# Redesigning a minibinder against haloalkane dehalogenase

The target is a haloalkane dehalogenase from Gammaproteobacteria.

Target sequence: MKTITSAVLGLVAYSSVASANQSVHEHDYQYVEINGNKLAYACKGEGETTALLLAGMGLDAHETYKNTIHNIKPKGYRLCFYDRAGTGKSTFAKPRVRTMLELTQELEAFTQATKMDNLVLVPHSFGGFVARAYANRNPEKVKGMVLIDIAHESWYHDMKSKMSKEAWKIMEWIINWERDTHSLEDFEEASAHTEMYKINQKMPVTILSRGIPYVTIRSTGMSYADVDVYTQTSKDSQIKLQEIGDNVTPITMKYASHLFDETDPFIAIKYIEEMVKKVQ

Starting binder sequence: RRRRRRRRRRRLVRRLAPLMLRYLQAGEEEKEPILREIREFFDDDDVILQEVVEADEMVREALPNFDEREFRREFYALLRAVMGNRFRFIRL

A model of the two together, with the target as the first chain:
């Protein structure tokens, strides 16, 4: 279970009908012991280069990338994804709020244990903080990145200053709920520490930014005016991301929103494969 | 239309917040029946996140001497018990 934004429903869980293809994916999971937790991961394809998918906050990797994983057909590389402790199929033996550095060290232990030595990192949203920190700390392993609508470190404070008080209360509540109860991941802390993790300036980076507003946030009760502020602030943050390196290619995902996998998973597939080709 | 949404929201919060307050103040033996009432309320009344945020504020104001962080954790634990994954409206 579950899921989901809302659209649908739910059904997907025992969906039992819908589960025929998902059962195949569940049989492909492997587990590795990292810091007292069993971390679940799975891979498609074979090759020296690994395109590694990183989820956003509060979701497992399969839920974040379901359609991308289903449709991608890796040739000459492998596509892998993992669940951070406390998400998806991974355990979290001693739950606690973790810093961005701790999440990054988890990824370091994971890639070492699974021998992923040639990486294209593919993070979504919050996952971008971890990917940038990992790339800074392991420049010899990360050959390129495809950043899918990730947050820039200024986004948290820009949203706070620009949203109505009513909308910011909703946003702050969600961020605190994630930190204190749900994912135990701290968006504000990660934002405060990401600037210090400068990546290799020559490494190729593709930035995929939403072309369609993330209107799903209306379901929280936010006004259309607040959705416009959210949209513009997120757009401005994507422009700032272009400064993280000297080899950055910005792309607008014309038909995708923040929930890119639901709206246009094929654009992610295109740029993942393009990056793998570029760095191999 | 704005007035009708605002009136509906206020009415719902005025029913929800007392139930939540009663839960937070109850002894352990009394919590489960109250939790069931809150679950039925959420199932019956189509509660959205803005109403939860407003109930949080009302309950917090009614509980003197609660540490802000401790209150927040207790309130969120209640919501986890009531709603599970239904409060995943924004992907971060």

Every structure and binding outcome here is a computed prediction, not a measurement.

## Step 1: Position 91

If the change of arginine 91 to tryptophan is engineered into the binder, the target is predicted to find it a looser partner. In the binder's C-terminal loop, Arg91 lies against target Leu59 and Leu259 and forms a salt bridge with Glu63.

Tryptophan gives these up and, in a shifted pose, settles against target Met171, Ile174 and Ile217, which binder Ile90 then loses. The ring apparently takes over a neighbour's site while leaving its own. The starting design remains the current lead.

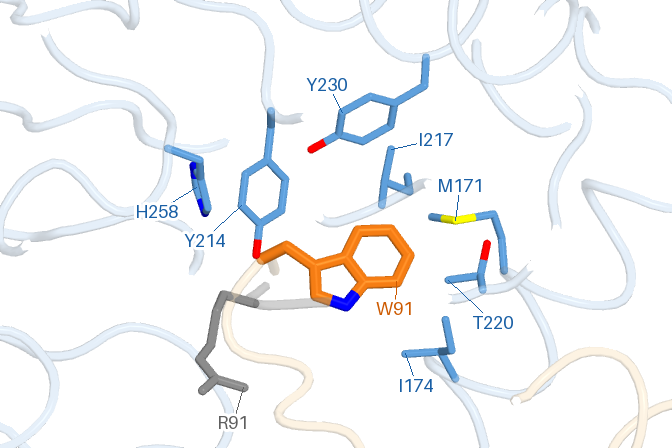
Arginine 91 to tryptophan near target Met171, Ile174, Tyr214 and Ile217, with the old side chain gray, the new one orange and target residues blue. These views use one predicted model apiece and draw its polar contacts as dashes; only those that persist from model to model count as bonds in the text.

## Step 2: Position 79

Modelling suggests that, on changing leucine 79 to valine, the binder gains affinity. Either side chain reaches target Trp173 from helix 4. With valine, however, binder Phe75 also meets Trp173, and binder Arg80 meets target Trp177. The shorter side chain may let the helix sit more snugly against these rings. This becomes the current lead.

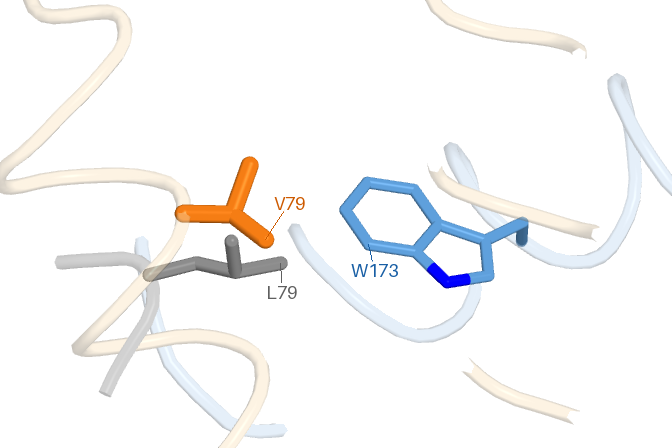
Leucine 79 to valine, beside target Trp173.

## Step 3: Position 50

The binder's glutamine 50 is changed to leucine, and what follows is a large predicted impairment of binding. Gln50, in helix 3, touches target Ile170 and Gly221 and makes a main-chain hydrogen bond with Thr220. Leucine loses only Gly221, but elsewhere binder Val53 parts from target Ile170, and binder Arg88 loses its salt bridge to target Glu63. A branched, nonpolar side chain may fit poorly beside this target loop, though the local difference looks small for such a penalty. Gln50 stays.

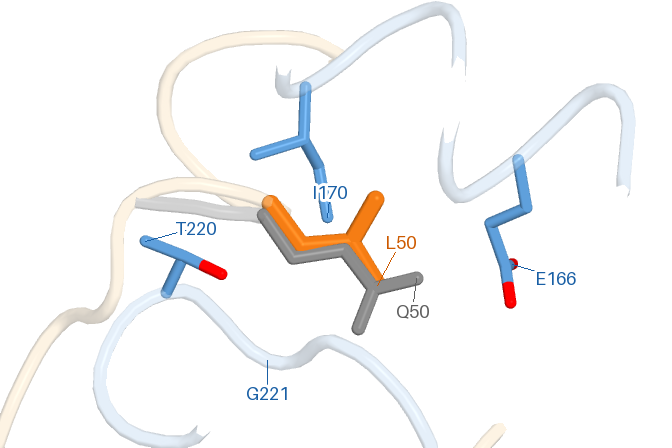
Glutamine 50 to leucine, with target Ile170, Thr220 and Gly221.

## Step 4: Positions 49, 75 and 92

The binder bearing leucine 49 to phenylalanine, phenylalanine 75 to leucine and leucine 92 to valine is predicted to engage the target far less tightly than the current lead. Beforehand, binder Leu49 and Phe75 both touch target Trp173, while the binder's terminal Leu92 nestles among target Met57, Ile175 and Phe187.

The variant cannot be placed reliably, so its contacts are unknown. Resizing these hydrophobic side chains may spoil the fit, but no single change can be blamed. All are dropped.

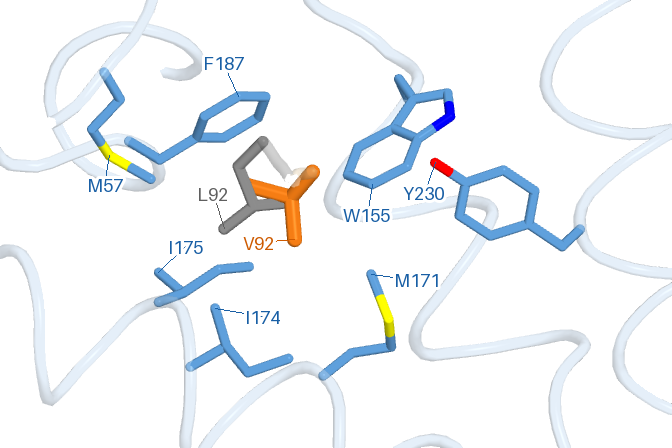
Leucine 92 to valine, among target residues including Met57, Ile175 and Phe187.

## Step 5: Positions 56, 73 and 91

In models of the complex, the variant with aspartate 56 to phenylalanine, arginine 73 to glutamine and arginine 91 to leucine binds less favorably than the current lead. Binder position 56, in helix 3, trades a hydrogen bond to target Trp173 for nonpolar contact. Position 73, in helix 4, has no lasting partner either way.

Binder Leu91 leaves target Leu59 and Leu259 for the patch around Met171 and Ile174, and the pose shifts. The resemblance to step 1 suggests that hydrophobic residues here pull the loop out of place, although this variant does not isolate the effect. None of the changes is kept.

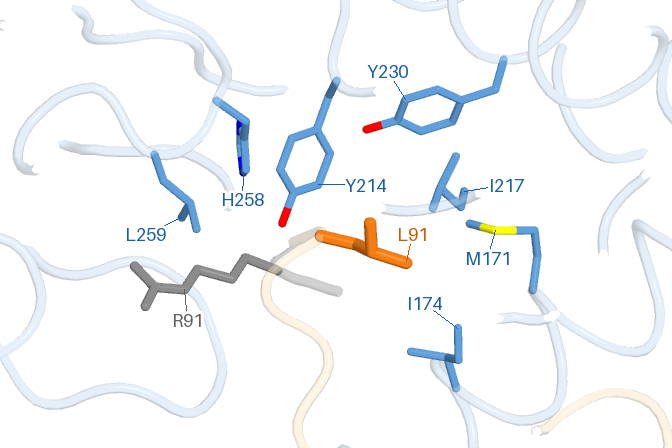
Arginine 91 to leucine, with target Met171, Ile174, Tyr214, Ile217 and Leu259.

## Step 6: Position 80

The bottom line on arginine 80 to lysine is greatly improved predicted binding. In helix 4, arginine rests against target Trp177. Lysine keeps that contact, adds target Thr181 and His182, and hydrogen-bonds to the Thr181 backbone.

The following loop also finds new partners: binder Phe87, through its backbone, and Arg88 both bond to target His182, and Arg88 to the target's Gly58 backbone. They give up target Trp177 and Glu63, respectively. Lysine's compact amine may suit the end of this target helix better than a broad guanidinium group. Lys80 joins Val79 in the current lead.

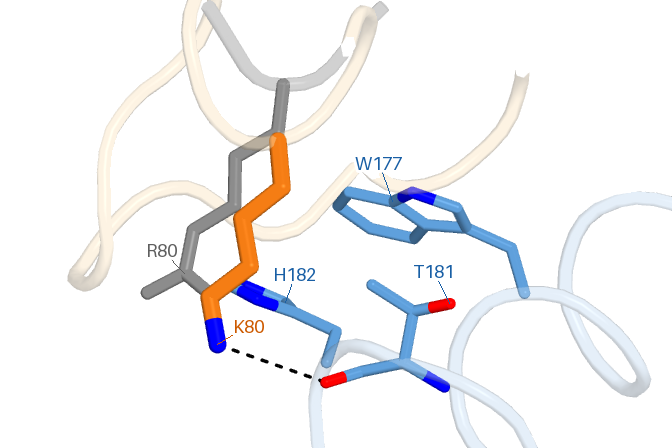
Arginine 80 to lysine, with target Trp177, Thr181 and His182.

## Step 7: Positions 48, 49 and 90

With isoleucine 48 to leucine, leucine 49 to alanine and isoleucine 90 to valine built in, the binder is expected to be a tighter partner. Just before helix 3, binder Leu48 rests against target Ser219 and Gly221, which isoleucine only grazes. Binder Ala49 loses target Ile170 and Trp173 but gains a main-chain hydrogen bond with Ser219. Binder Val90 keeps target Ile217 while releasing Met171 and Ile174.

Elsewhere, binder Met83 replaces Lys80 against target Trp177, and the binder's Gly84 backbone bonds to target His182 in place of Phe87. Less bulk may let the backbones approach, but the credit belongs to the set. All three changes are carried forward.

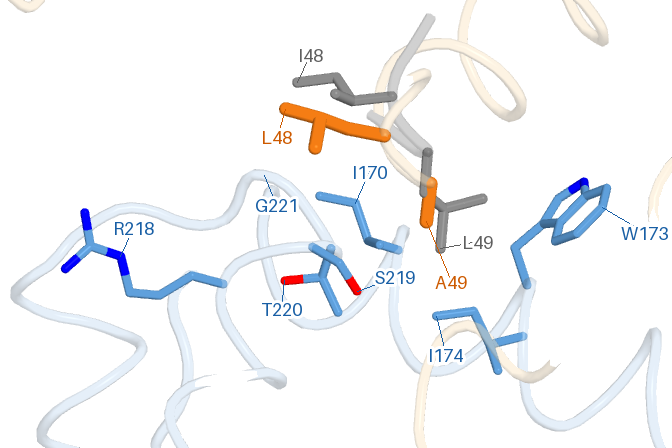
Leucine 49 to alanine and isoleucine 48 to leucine, with target Ile174, Ser219, Thr220 and Gly221.

## Step 8: Position 57

Modelling suggests that, on changing glutamate 57 to alanine, the binder roughly retains its affinity. Glu57, in helix 3, forms a salt bridge with target Lys169, whereas alanine has no persistent contact. The bridge seems to contribute little, perhaps because water competes for both charges. The current lead keeps glutamate.

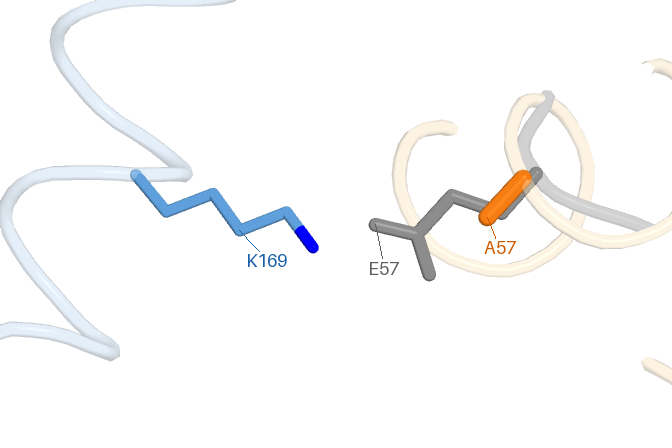
Glutamate 57 to alanine, beside target Lys169.

## Step 9: Position 91

The binder's arginine 91 is changed to lysine, and predicted binding suffers. Lysine preserves the backbone hydrogen bonds to target Tyr214 and His258 and the contact with Leu259, but loses Leu59 and the salt bridge to Glu63. Binder Arg86 loses its bridge to that glutamate too. Positive charge alone seems insufficient, and arginine's reach and flat head probably matter. Arg91 stays.

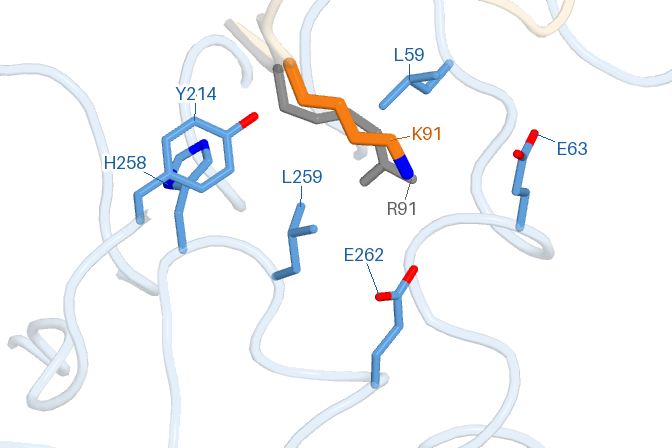
Arginine 91 to lysine, with target Leu59, Glu63, Tyr214, His258 and Leu259.

## Step 10: Positions 1, 56 and 89

The binder carrying arginine 1 to alanine, aspartate 56 to alanine and phenylalanine 89 to tyrosine is computed to hold the target far less tightly than the current lead. Originally, binder Arg1 merely brushes target Tyr224, binder Asp56 hydrogen-bonds to target Trp173, and binder Phe89 lies against target Ile174 and Trp177.

No trustworthy arrangement emerges for the variant. Losing the hydrogen bond or pushing a hydroxyl into a nonpolar site could each be costly, but they cannot be separated here. The set is discarded.

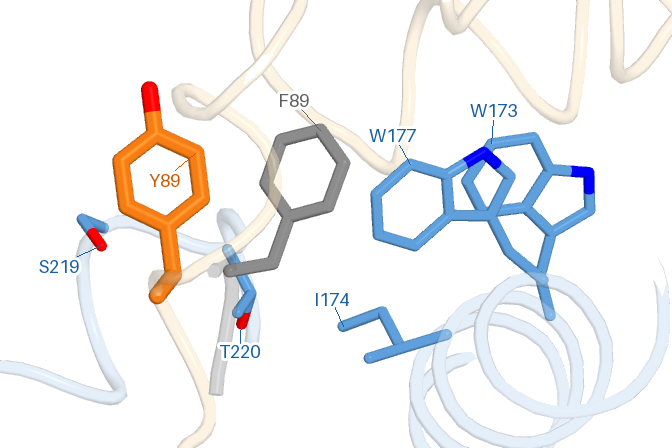
Phenylalanine 89 to tyrosine, with target Trp173, Ile174, Trp177 and Ser219.

## Step 11: Position 88

In the modelled complex, the arginine 88 to glutamine variant binds less favorably than the current lead. This loop arginine forms a salt bridge with target Glu178 and hydrogen bonds to His182 and the Gly58 backbone. Glutamine still touches target Leu59 and Glu178 and bonds to the Met57 backbone instead. Being shorter and neutral, it probably cannot replace that polar network. Arg88 is retained.

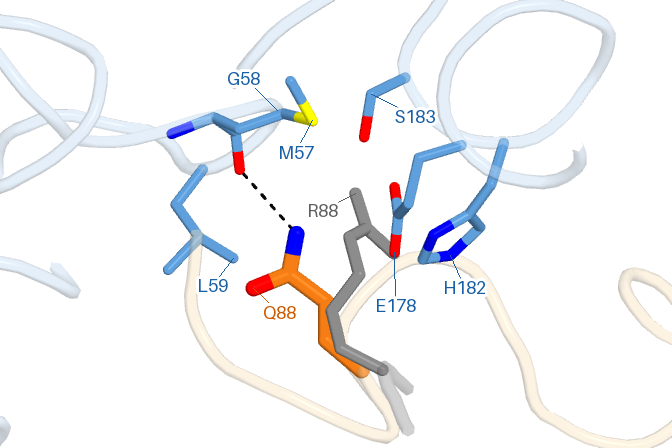
Arginine 88 to glutamine, with target Met57, Gly58, Leu59, Glu178 and His182.

## Step 12: Position 57

For glutamate 57 to glutamine, the verdict is much poorer predicted binding. The salt bridge to target Lys169 disappears with nothing in its place. Yet alanine loses the same bridge at no evident cost, so the contacts do not explain this result. The current lead is unchanged.

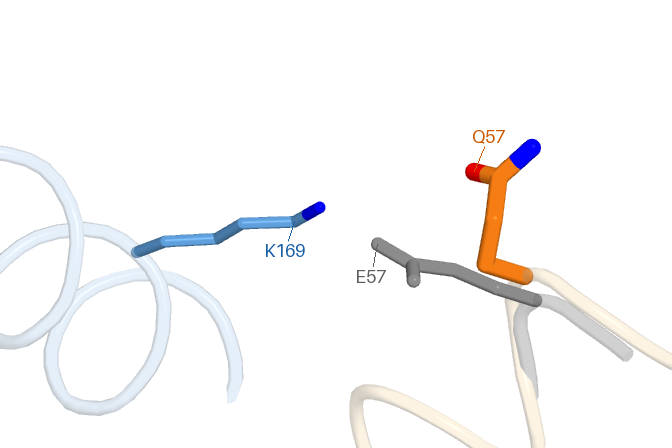
Glutamate 57 to glutamine, beside target Lys169.

## Step 13: Position 87

If we change the binder's phenylalanine 87 to leucine, the target is predicted to find it much the same partner. Both side chains only skim target His182 from the loop, so the ring probably adds little in this pose. The change is not adopted.

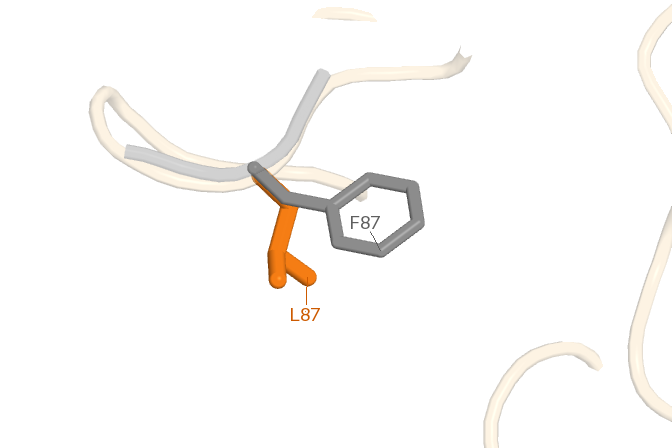
Phenylalanine 87 to leucine, with no target residue near enough to draw.

## Step 14: Positions 52, 80 and 83

Modelling suggests that, with valine 52 to isoleucine, lysine 80 to serine and methionine 83 to lysine, affinity stays about level. Binder Ile52 touches target Trp173 as valine does. Binder Ser80 loses target Thr181 but hydrogen-bonds to Trp177 and His182, while binder Lys83 gives up methionine's contact with target Trp177.

New hydrogen bonds also link the binder's Phe87 backbone to target His182, and binder Arg88 to target Met57 and Ser183. Gains and losses may cancel. The current lead stands.

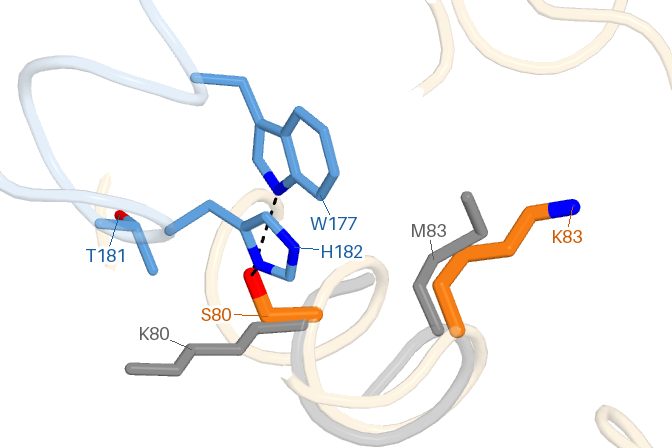
Lysine 80 to serine and methionine 83 to lysine, with target Trp177, Thr181 and His182.

## Step 15: Positions 48, 76 and 88

The binder receives leucine 48 to isoleucine, tyrosine 76 to glutamate and arginine 88 to alanine, and predicted binding falls sharply. Tyr76, in helix 4, spans target Trp173, Asn176, Trp177, Asp180 and Thr181. Glutamate would remove that broad aromatic surface and put negative charge near target Asp180. The other changes strip binder position 88 of its polar side chain and reverse part of step 7. Without a dependable model of the variant, their shares remain unknown, and none is kept.

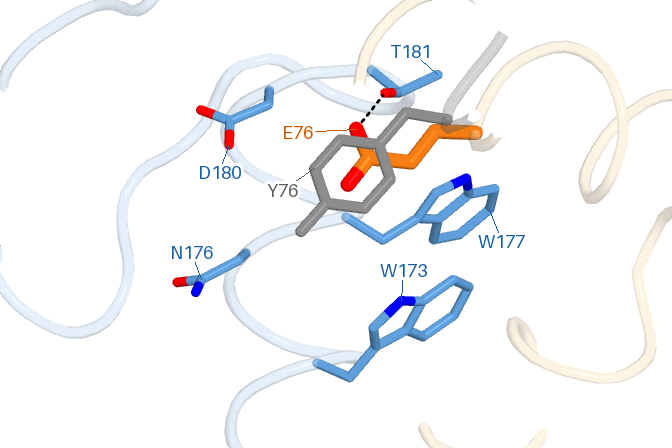
Tyrosine 76 to glutamate, with target Trp173, Asn176, Trp177, Asp180 and Thr181.

## The final design and what the target favors

The best design is that of step 7, predicted to bind far better than the start, with a confidently modelled interface. It carries isoleucine 48 to leucine, leucine 49 to alanine, leucine 79 to valine, arginine 80 to lysine and isoleucine 90 to valine.

Final binder sequence: RRRRRRRRRRRLVRRLAPLMLRYLQAGEEEKEPILREIREFFDDDDVLAQEVVEADEMVREALPNFDEREFRREFYALVKAVMGNRFRFVRL

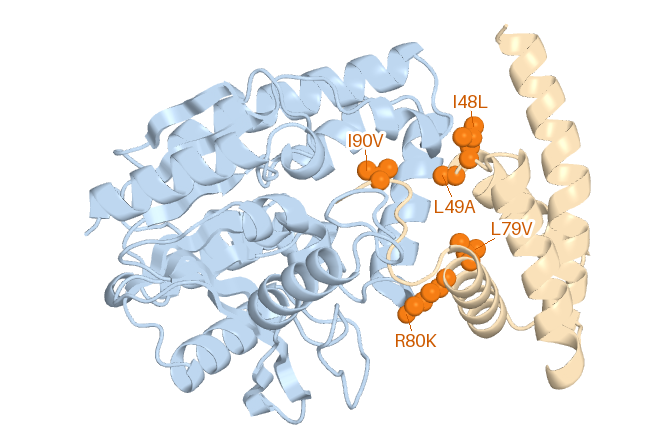
The whole final complex, with the target pale blue, the binder pale orange and side chains that differ from the start as orange spheres.

The predictions favor covering target Trp173 and Trp177 with nonpolar and aromatic side chains: binder Val52, Val53, Phe75, Tyr76, Phe89 and a compact Val79, with Asp56 supplying a hydrogen bond. Near target Thr181 and His182, they prefer lysine to arginine at binder position 80, with serine tolerated in one combination. Against target Ser219 to Gly221, they favor binder Leu48 and a small Ala49, tested together with Val90, beside a retained Gln50. In the binder's tail, they favor arginines at 88 and 91, reaching target Glu178 and Glu63, while binder Leu92 sits against target Met57 and Phe187.

Binder Phe87 looks replaceable, and position 57 accepts alanine but not glutamine. The models argue against leucine at 50, against hydrophobic residues or lysine at 91, and for caution in changing the binder's tryptophan-facing aromatics, since every combination that does so fares far worse.